User: The target is a DUF4290 domain-containing protein from the Bacteroidota/Chlorobiota group: MSYDRDILDRKVGRNAQLFAQAIARLDTARARFPYLRILVCLIEKAHPEWTRPEPRPRRVARLAEKMSGGALCPEEVAAVAQARDDERSPRSNGQKVKR

The starting antibody Fv, numbered sequentially along each chain, is: VH: QVQLQQSDAELVKPGASVKISCKASGYTFTNHQIHWAKQKPEQGLEWIGYIRPSDGTTKYNEKFKGKATLTADKSSSTAYMQLNSLTSEDSAVYFCKRGDHDHWGQGTTLTVSS VL: DIQMTQSPASLSVSVGETVTITCRASENINYMLAWYQQKQGKSPQLLVYAANILEDGVPSRFSGSGSGTQYSLKINSLQSEDFGSYYCQHFFSLPETFGGGTRLEIK

Here is the predicted structure of the unmutated complex.
């Protein structure tokens, strides 16, 4: 669509890209955290082929950074992605249960 | 290859101002925040603030408001930090780094001496 | 401001030993923590981000762990090139506070 900004990732879509830009306007990582959890969920659902644990949080973080025009910190997004991975994945090393 | 090249060490008198530069190369300058930190041996590392070059947004540690001013020049891919009203407490090594934490400048030593 | 308490302040250890460095945050930082190594006279180098994600090129003998307010960096089978200073940093809120550092020295 020529009247919108270019879509950086067609699997994620324009609405998620606009959401990333809106999240980046919030002043602190604390304020962004609940919305970044939603954005990471959308990115992960759009990319089910990203299944390998090592590259997936990095790929998610890099895409979110690009979608926000560099305004989102990739380490922050990766931290959110890690929080989601821990919540979904039991681990042999006795990860604490989070509420 | 990503590089952040900082300006040379400075020796200045109390009350002066200094402007430290951080020239970025090897990536799209407007895609990443530039953060600044101060290091004194007995006090460790302190976060000063960041600038987002794409729109000029700055955020400061309250401790450094009025002391530090962060700017960026998109045309030269260079971030700057100006330090005003220098005292001996400002003597330190100052670093720039990218917002993704994996690339740091080499540091600029500032010595404020009477 | 979130305070970061890093311990120990210094360690004297031998090559081949296993080391654990800890950082405690004054409130939950939700995995928004980085670990750095700094050699004398050099800039810090990122080892771990998001509490437990190893930066590319960092040896697998380094690992990060923790959640909430308690985080650790572990170095298995210490090598001679691992001596230096280590810092944690949170990036959950402003200011993005560093821990006080840990100097790791050869015994």
């Amino acid at each position: 669509m020529s009247y919108d900004r270019d879509i950086l990732d067609r699997k994620v879509g324009r609405n998620a890209q606009l959401f990333a830009q809106a999240i980046a306007r919030l002043d602190t990582a604390r304020a962004r955290f609940p919305y970044l959890r939603i954005l990471v969920c959308l990115i992960e659902k759009a990319h089910p082929e990203w299944t390998r644990p090592e590259p997936r949080p990095r790929r998610v973080a890099r895409l979110a950074e690009k979608m926000s025009g560099g305004a989102l910190c990739p380490e922050e997004v990766a931290a959110v992605a890690q929080a989601r991975d821990d919540e979904r994945s039991p681990r042999s090393n006795g990860q604490k249960v989070k509420r | 290859q990503v590089q952040l090249q900082q300006s040379d060490a400075e020796l200045v008198k109390p009350g002066a101002s200094v402007k430290i530069s951080c020239k970025a190369s090897g990536y799209t300058f407007t895609n990443h925040q530039i953060h600044w930190a101060k290091q004194k041996p007995e006090q460790g590392l302190e976060w000063i603030g960041y600038i987002r070059p794409s729109d000029g947004t700055t955020k400061y540690n309250e401790k450094f408001k009025g002391k530090a001013t962060l700017t960026a020049d998109k045309s030269s891919s260079t971030a700057y930090m100006q330090l005003n009203s220098l005292t001996s407490e400002d003597s330190a090594v100052y670093f720039c780094k990218r917002g993704d934490h994996d690339h740091w400048g080499q540091g600029t030593t500032l010595t404020v001496s009477s | 401001d979130i305070q970061m308490t890093q311990s120990p302040a210094s360690l004297s250890v031998s090559v081949g030993e296993t080391v654990t460095i800890t950082c405690r945050a004054s409130e939950n930082i939700n995995y928004m923590l980085a670990w750095y190594q700094q050699k004398q006279g050099k800039s810090p180098q990122l080892l771990v981000y998001a509490a437990n994600i190893l930066e590319d090129g960092v040896p697998s003998r380094f690992s990060g762990s923790g959640s909430g307010t308690q985080y650790s960096l572990k170095i298995n089978s210490l090598q001679s090139e691992d001596f230096g200073s280590y810092y944690c940093q949170h990036f959950f809120s402003l200011p993005e506070t560093f821990g006080g550092g840990t100097r790791l020295e050869i015994k």

Reply: All structures and binding outcomes here are computed predictions, not measurements.

User: Tell me whether VH D100S + VH H101F + VL Y31K affects binding.

Reply: It doesn't appear to in the predictions, so the starting design remains the template, the best so far. VH Ser100 removes a negative charge near target Glu75, and VH Phe101 adds contact with target Cys73. VL Lys31 forms a salt bridge with target Asp86 but loses tyrosine's packing against Ala79 and Gln82. Gains and losses may cancel.

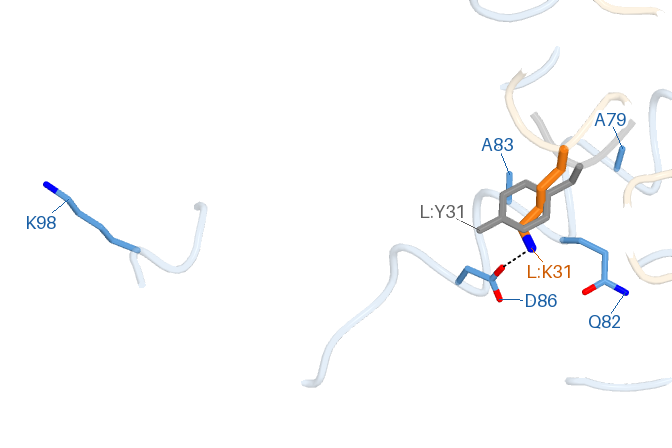
VL Y31K beside target Ala79, Gln82, Ala83 and Asp86, with the old side chain gray, the new one orange and target residues blue. The close-ups each come from a single predicted structure, whose polar contacts are dashed; the text follows the consensus of the predictions, so the two can differ.

User: Is VH R52S + VH G99Q likely to hurt the interaction?

Reply: No, it is predicted to help, and this candidate becomes the template. VH position 52 gives up contact with target Ala71, while VH Gln99 rests against target Cys73, which glycine only grazed. Filling that space may help, though the mutations aren't tested separately.

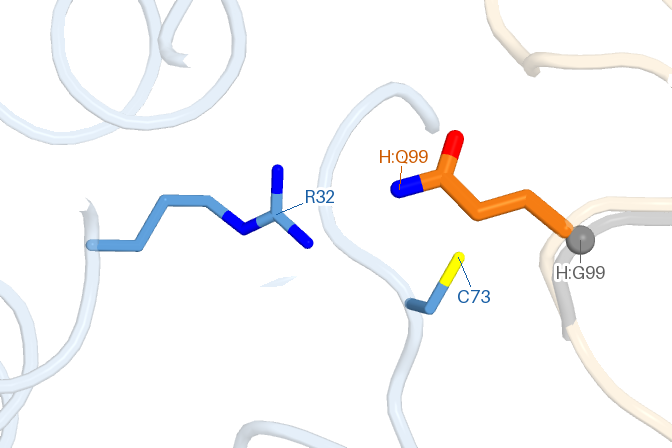
VH G99Q near target Arg32 and Cys73, with the old binder laid onto the new pose.

User: Does VH S54D + VH Q99E + VL E55A bring stronger binding than the template's?

Reply: No, predicted binding weakens. VH Glu99 largely loses glutamine's contact with target Cys73, perhaps because an acid is unwelcome near target Glu75 and Glu76. The other two positions make no lasting contact before or after.

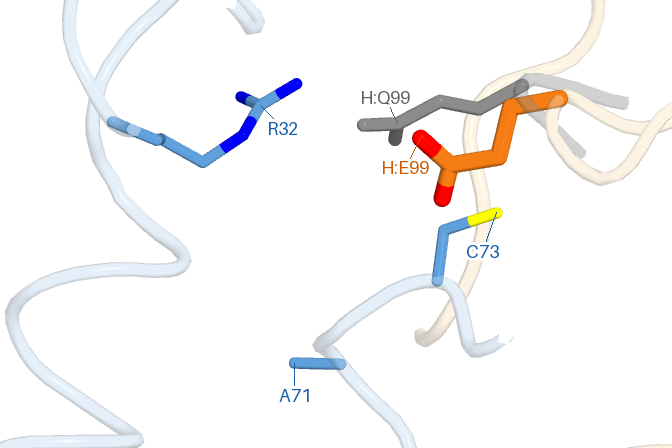
VH Q99E near target Arg32, Ala71 and Cys73.

User: Does VH N31F + VL A50L disrupt association with the target?

Reply: Yes, modelled association is severely disrupted. VH Phe31 loses asparagine's hydrogen bond to the target Gly69 backbone and its packing against Gly70 and Ala71. VL Ala50 sat against target Ala78 and Ala79; leucine meets Glu75 and Glu76 instead, and the pose shifts, suggesting too little room.

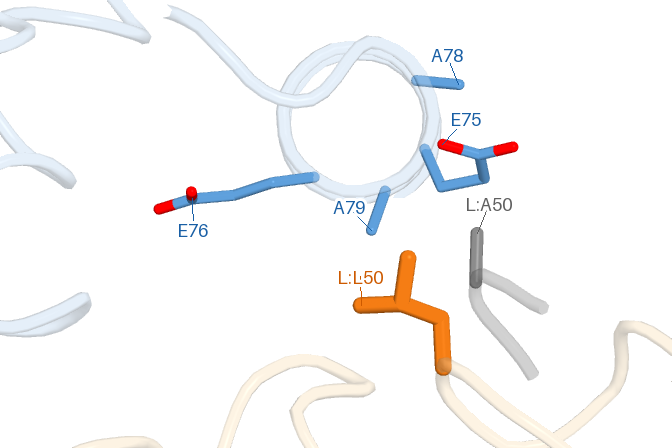
VL A50L with target Glu75, Glu76, Ala78 and Ala79.

User: Would a VL Y31F + VL F92N variant lose grip on the target?

Reply: Yes, its grip is expected to loosen. VL Phe31 keeps the ring's packing but lacks the hydroxyl that bonded to target Asp86. VL Asn92 only brushes target Ala29 and Arg30, whereas phenylalanine lay against both and Phe33, with a backbone hydrogen bond to Arg30. Either loss could matter.

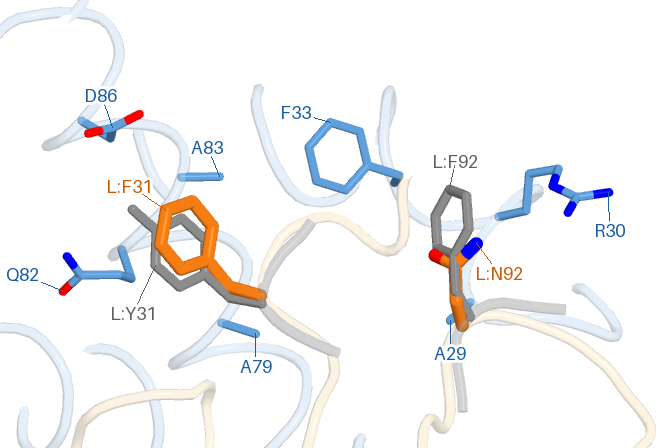
VL Y31F + VL F92N with target Ala29, Arg30, Phe33 and Asp86.

User: Does VH D100E + VL F92R improve binding?

Reply: No, it makes predicted binding much worse. VH Glu100 keeps contact with target Cys73 and adds Pro74. VL Arg92 retains the backbone bond to target Arg30, but replaces aromatic packing with a positive charge beside that arginine, plausibly the larger cost.

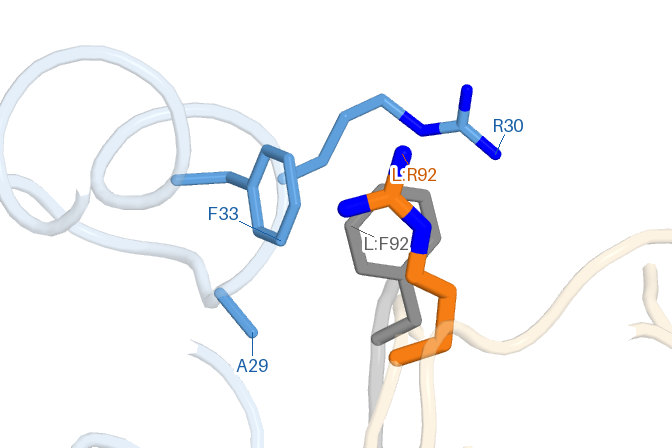
VL F92R beside target Ala29, Arg30 and Phe33.

User: Tell me whether VH Y50L + VH T57E + VL S93V affects binding.

Reply: It seems to: computed binding weakens. VH Leu50 loses tyrosine's glancing contact with target Asp27, and VH Glu57 puts a probably repulsive charge near that aspartate. VL Val93 touches target Arg30 as serine did, while neighbouring VL Phe92 loses contact with target Phe33.

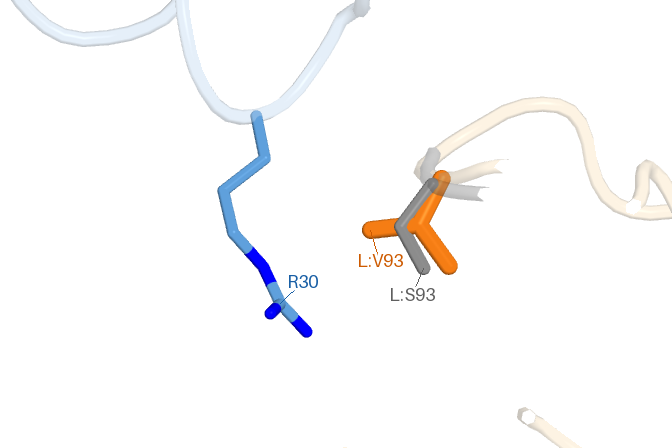
VL S93V beside target Arg30.

User: Is VH Q99Y + VH D100S + VL M32F likely to hurt the interaction?

Reply: No, the prediction is that it helps, making this the new template. VH Tyr99 keeps contact with target Cys73 and adds hydrogen bonds to Arg32 and Glu76. VH Ser100 sheds a negative charge near target Glu75, along with most of its Cys73 contact. VL Phe32 preserves methionine's contacts with target Ala29, Phe33, Glu76 and Ala79 and also reaches Val80, so its ring may fill this largely nonpolar patch better. Any of the three could contribute.

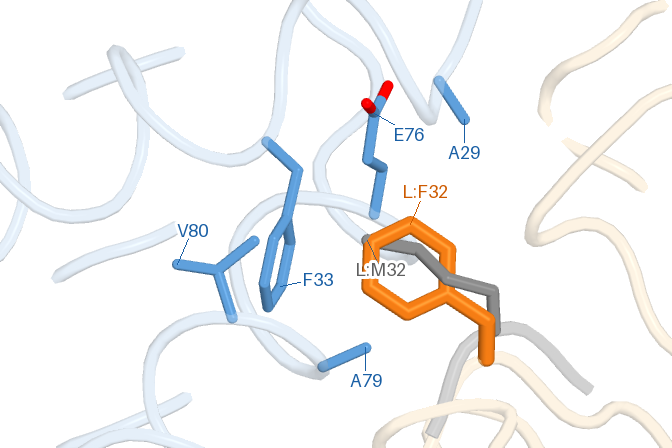
VL M32F among target Ala29, Phe33, Glu76, Ala79 and Val80.

User: Does VH Y99N + VL Y31K give stronger binding than the template?

Reply: No, predicted binding weakens sharply. The short VH Asn99 loses the hydrogen bonds to target Arg32 and Glu76 and scarcely reaches Cys73. VL Lys31 again trades ring packing for a salt bridge with target Asp86. That mutation was tolerated in the first candidate, which points toward the loss of VH Tyr99, although the backgrounds differ.

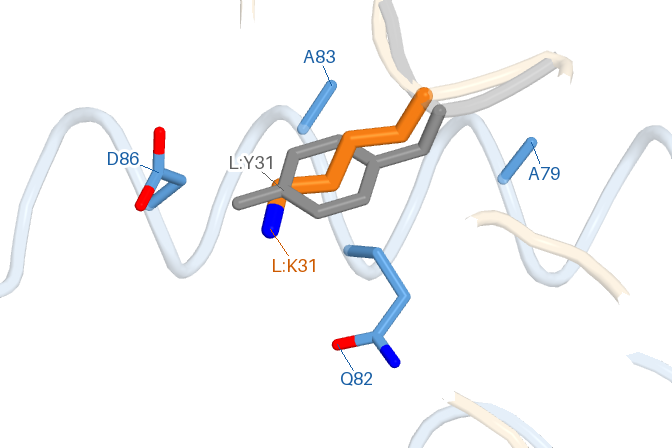
VL Y31K with target Ala79, Gln82, Ala83 and Asp86.

User: Does VH S52R + VH S100A disrupt association?

Reply: No, modelled association is promoted, and this candidate becomes the template. Where serine made no lasting contact, the restored VH Arg52 bonds to the backbones of target Arg25 and Leu26 and pairs with Asp27. In the starting design it lay against target Ala71 instead, which may explain why it was dispensable then. VH Ala100 settles against target Cys73. Elsewhere, VH Lys59 gains a salt bridge with target Asp27 and VH His101 a hydrogen bond to target Glu65, while VH Tyr99 loses its bond to target Arg32.

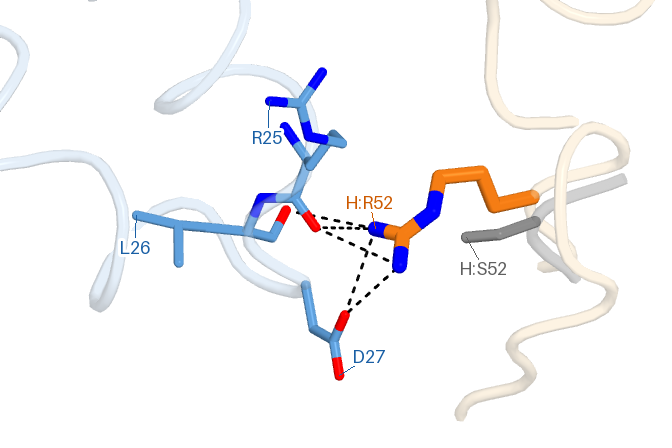
VH S52R beside target Arg25, Leu26 and Asp27.

User: Would a VH A100M + VL D56W variant lose grip?

Reply: Yes, its predicted grip loosens. VH Met100 touches only target Cys73, as alanine did, and its bulk may disturb its neighbours: VH Tyr99 and His101 lose their bonds to target Glu76 and Glu65. VL Trp56 forfeits the salt bridge with target Arg58.

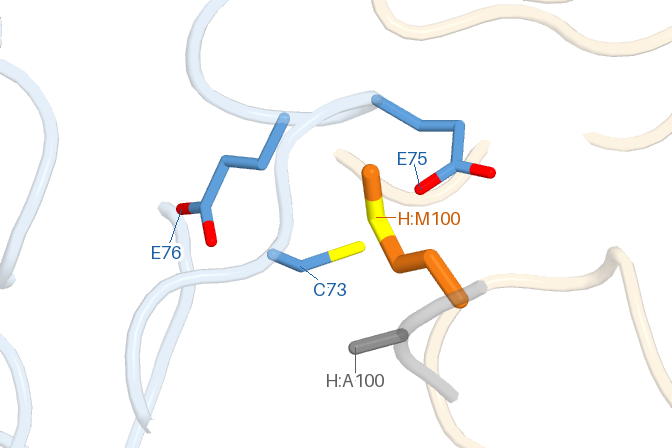
VH A100M near target Cys73, Glu75 and Glu76, with the old binder laid onto the new pose.

User: Does VH Y50E + VL I53L improve binding?

Reply: No, it is predicted to be roughly neutral, so the template stays. VH Glu50 loses tyrosine's bond to the target Asp27 backbone, and VL Leu53 contacts target Pro55 instead of Arg58. VL Asp56 loses its salt bridge too, while the VL Ala50 backbone gains a bond to target Gln82. The lost contacts seem either minor or compensated.

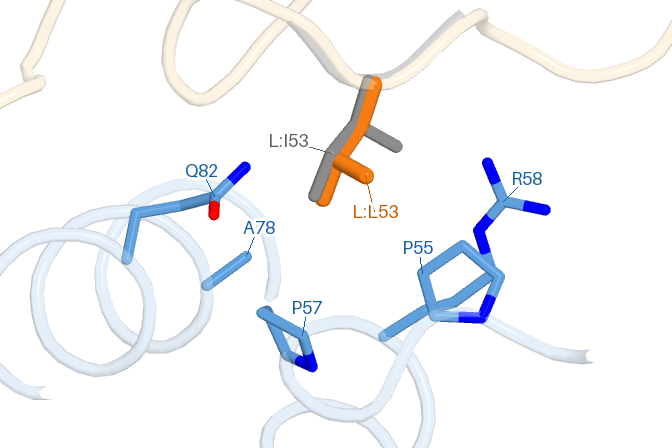
VL I53L near target Pro55, Pro57 and Arg58.

User: Tell me whether VL N30K + VL Y49L affects binding.

Reply: It seems to: computed binding weakens greatly. VL Lys30 touches target Phe33 as asparagine did. In the framework, VL Leu49 keeps tyrosine's contact with target Glu75 but loses Ala78. These small contact changes don't explain so large a drop.

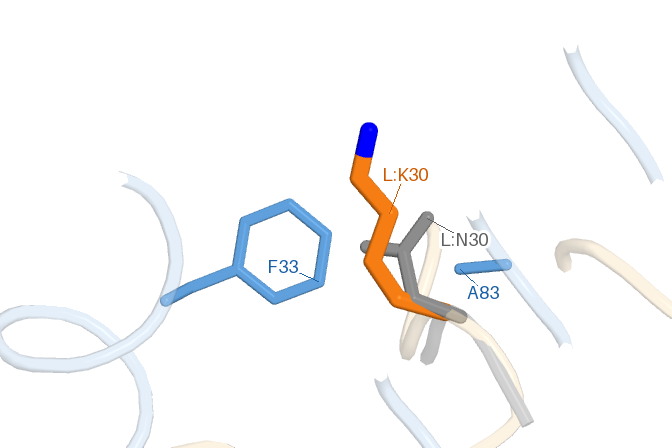
VL N30K near target Phe33 and Ala83.

User: Is VL F32W + VL F91I likely to hurt the interaction?

Reply: Yes, it is predicted to hurt badly. VL Trp32 keeps phenylalanine's contacts and adds target Leu36, but VL Ile91 loses the ring's packing against target Glu75 and Glu76. VH His101 also parts from target Glu65. The missing ring or tryptophan's bulk could be responsible.

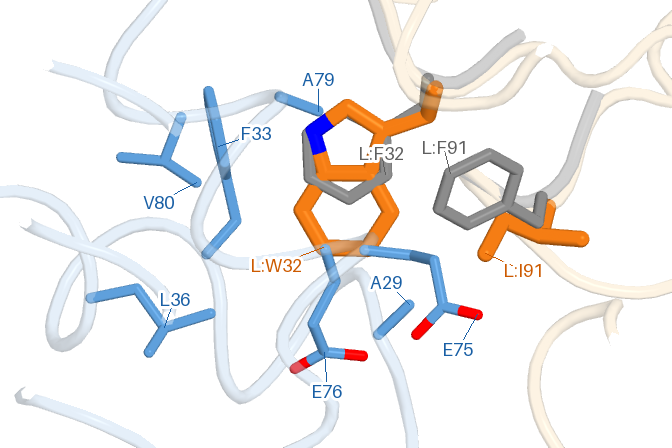
VL F32W + VL F91I among target Phe33, Leu36, Glu75 and Glu76.

User: Does VH H32T + VL F32L + VL I53M strengthen binding over the template?

Reply: No, modelled binding weakens. VL Leu32 loses target Ala29, Phe33 and Val80, apparently underfilling the patch. VH Thr32 drops histidine's bond to the target Gly70 backbone, and VL Met53 only skims target Arg58, where isoleucine rested.

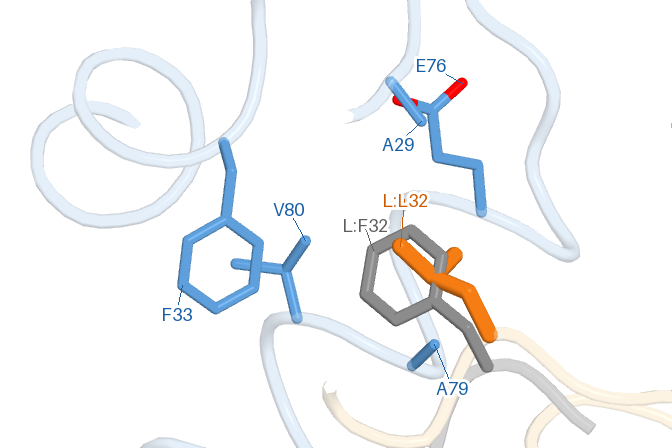
VL F32L among target Ala29, Phe33, Glu76, Ala79 and Val80.

User: Does VH Y50E + VH R52S + VL F92D disrupt association?

Reply: Yes, predicted association suffers heavily. The VH mutations remove their side chains' bonds to target Arg25, Leu26 and Asp27. VL Asp92 gains a salt bridge with target Arg30 but loses contact with Phe33. Since VH Y50E was tolerated earlier, the other two mutations are likelier causes.

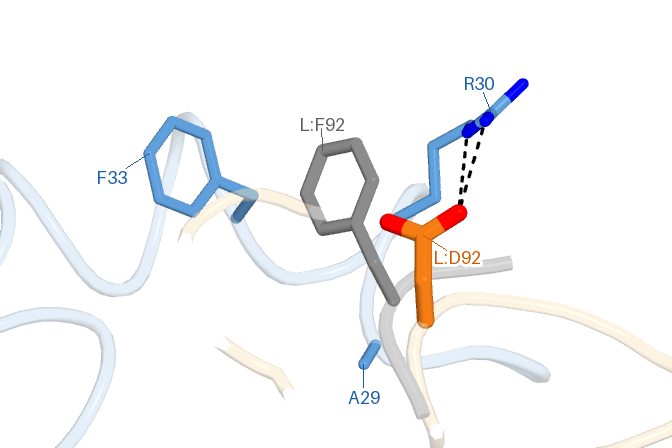
VL F92D beside target Ala29, Arg30 and Phe33.

User: Which design is best overall?

Reply: The current template, predicted to bind far better than the start, with a confidently modelled interface. It carries VH G99Y + VH D100A + VL M32F, with VH Arg52 restored: VH: QVQLQQSDAELVKPGASVKISCKASGYTFTNHQIHWAKQKPEQGLEWIGYIRPSDGTTKYNEKFKGKATLTADKSSSTAYMQLNSLTSEDSAVYFCKRYAHDHWGQGTTLTVSS VL: DIQMTQSPASLSVSVGETVTITCRASENINYFLAWYQQKQGKSPQLLVYAANILEDGVPSRFSGSGSGTQYSLKINSLQSEDFGSYYCQHFFSLPETFGGGTRLEIK

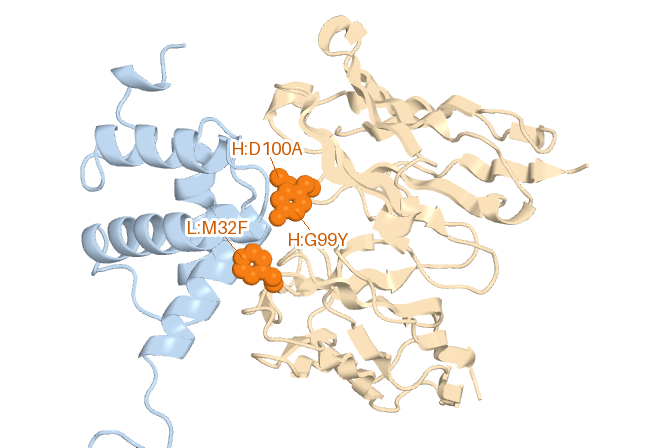
The whole final complex, with the target pale blue, the binder pale orange and side chains that differ from the start as orange spheres.

User: What does this target want from a binder?

Reply: Mutations come in groups here, so individual roles are inferred. The predictions favor aromatic VL side chains: Phe32 against target Ala29, Phe33, Ala79 and Val80; Phe92 against target Arg30 and Phe33; and Phe91 against target Glu75 and Glu76. They also support keeping VL Tyr31, Tyr49 and Asn30.

In VH, they favor Tyr99 bonding to target Glu76, a small, uncharged Ala100 against target Cys73, and positive Arg52 and Lys59 around target Asp27. Polar VH Asn31 and His32 suit the backbone of target Gly69 and Gly70.

They disfavor bulk at VL 50 or VH 100, acids at VH 57 or VH 99, and polar or charged replacements for VL Phe92, even one that gains a salt bridge.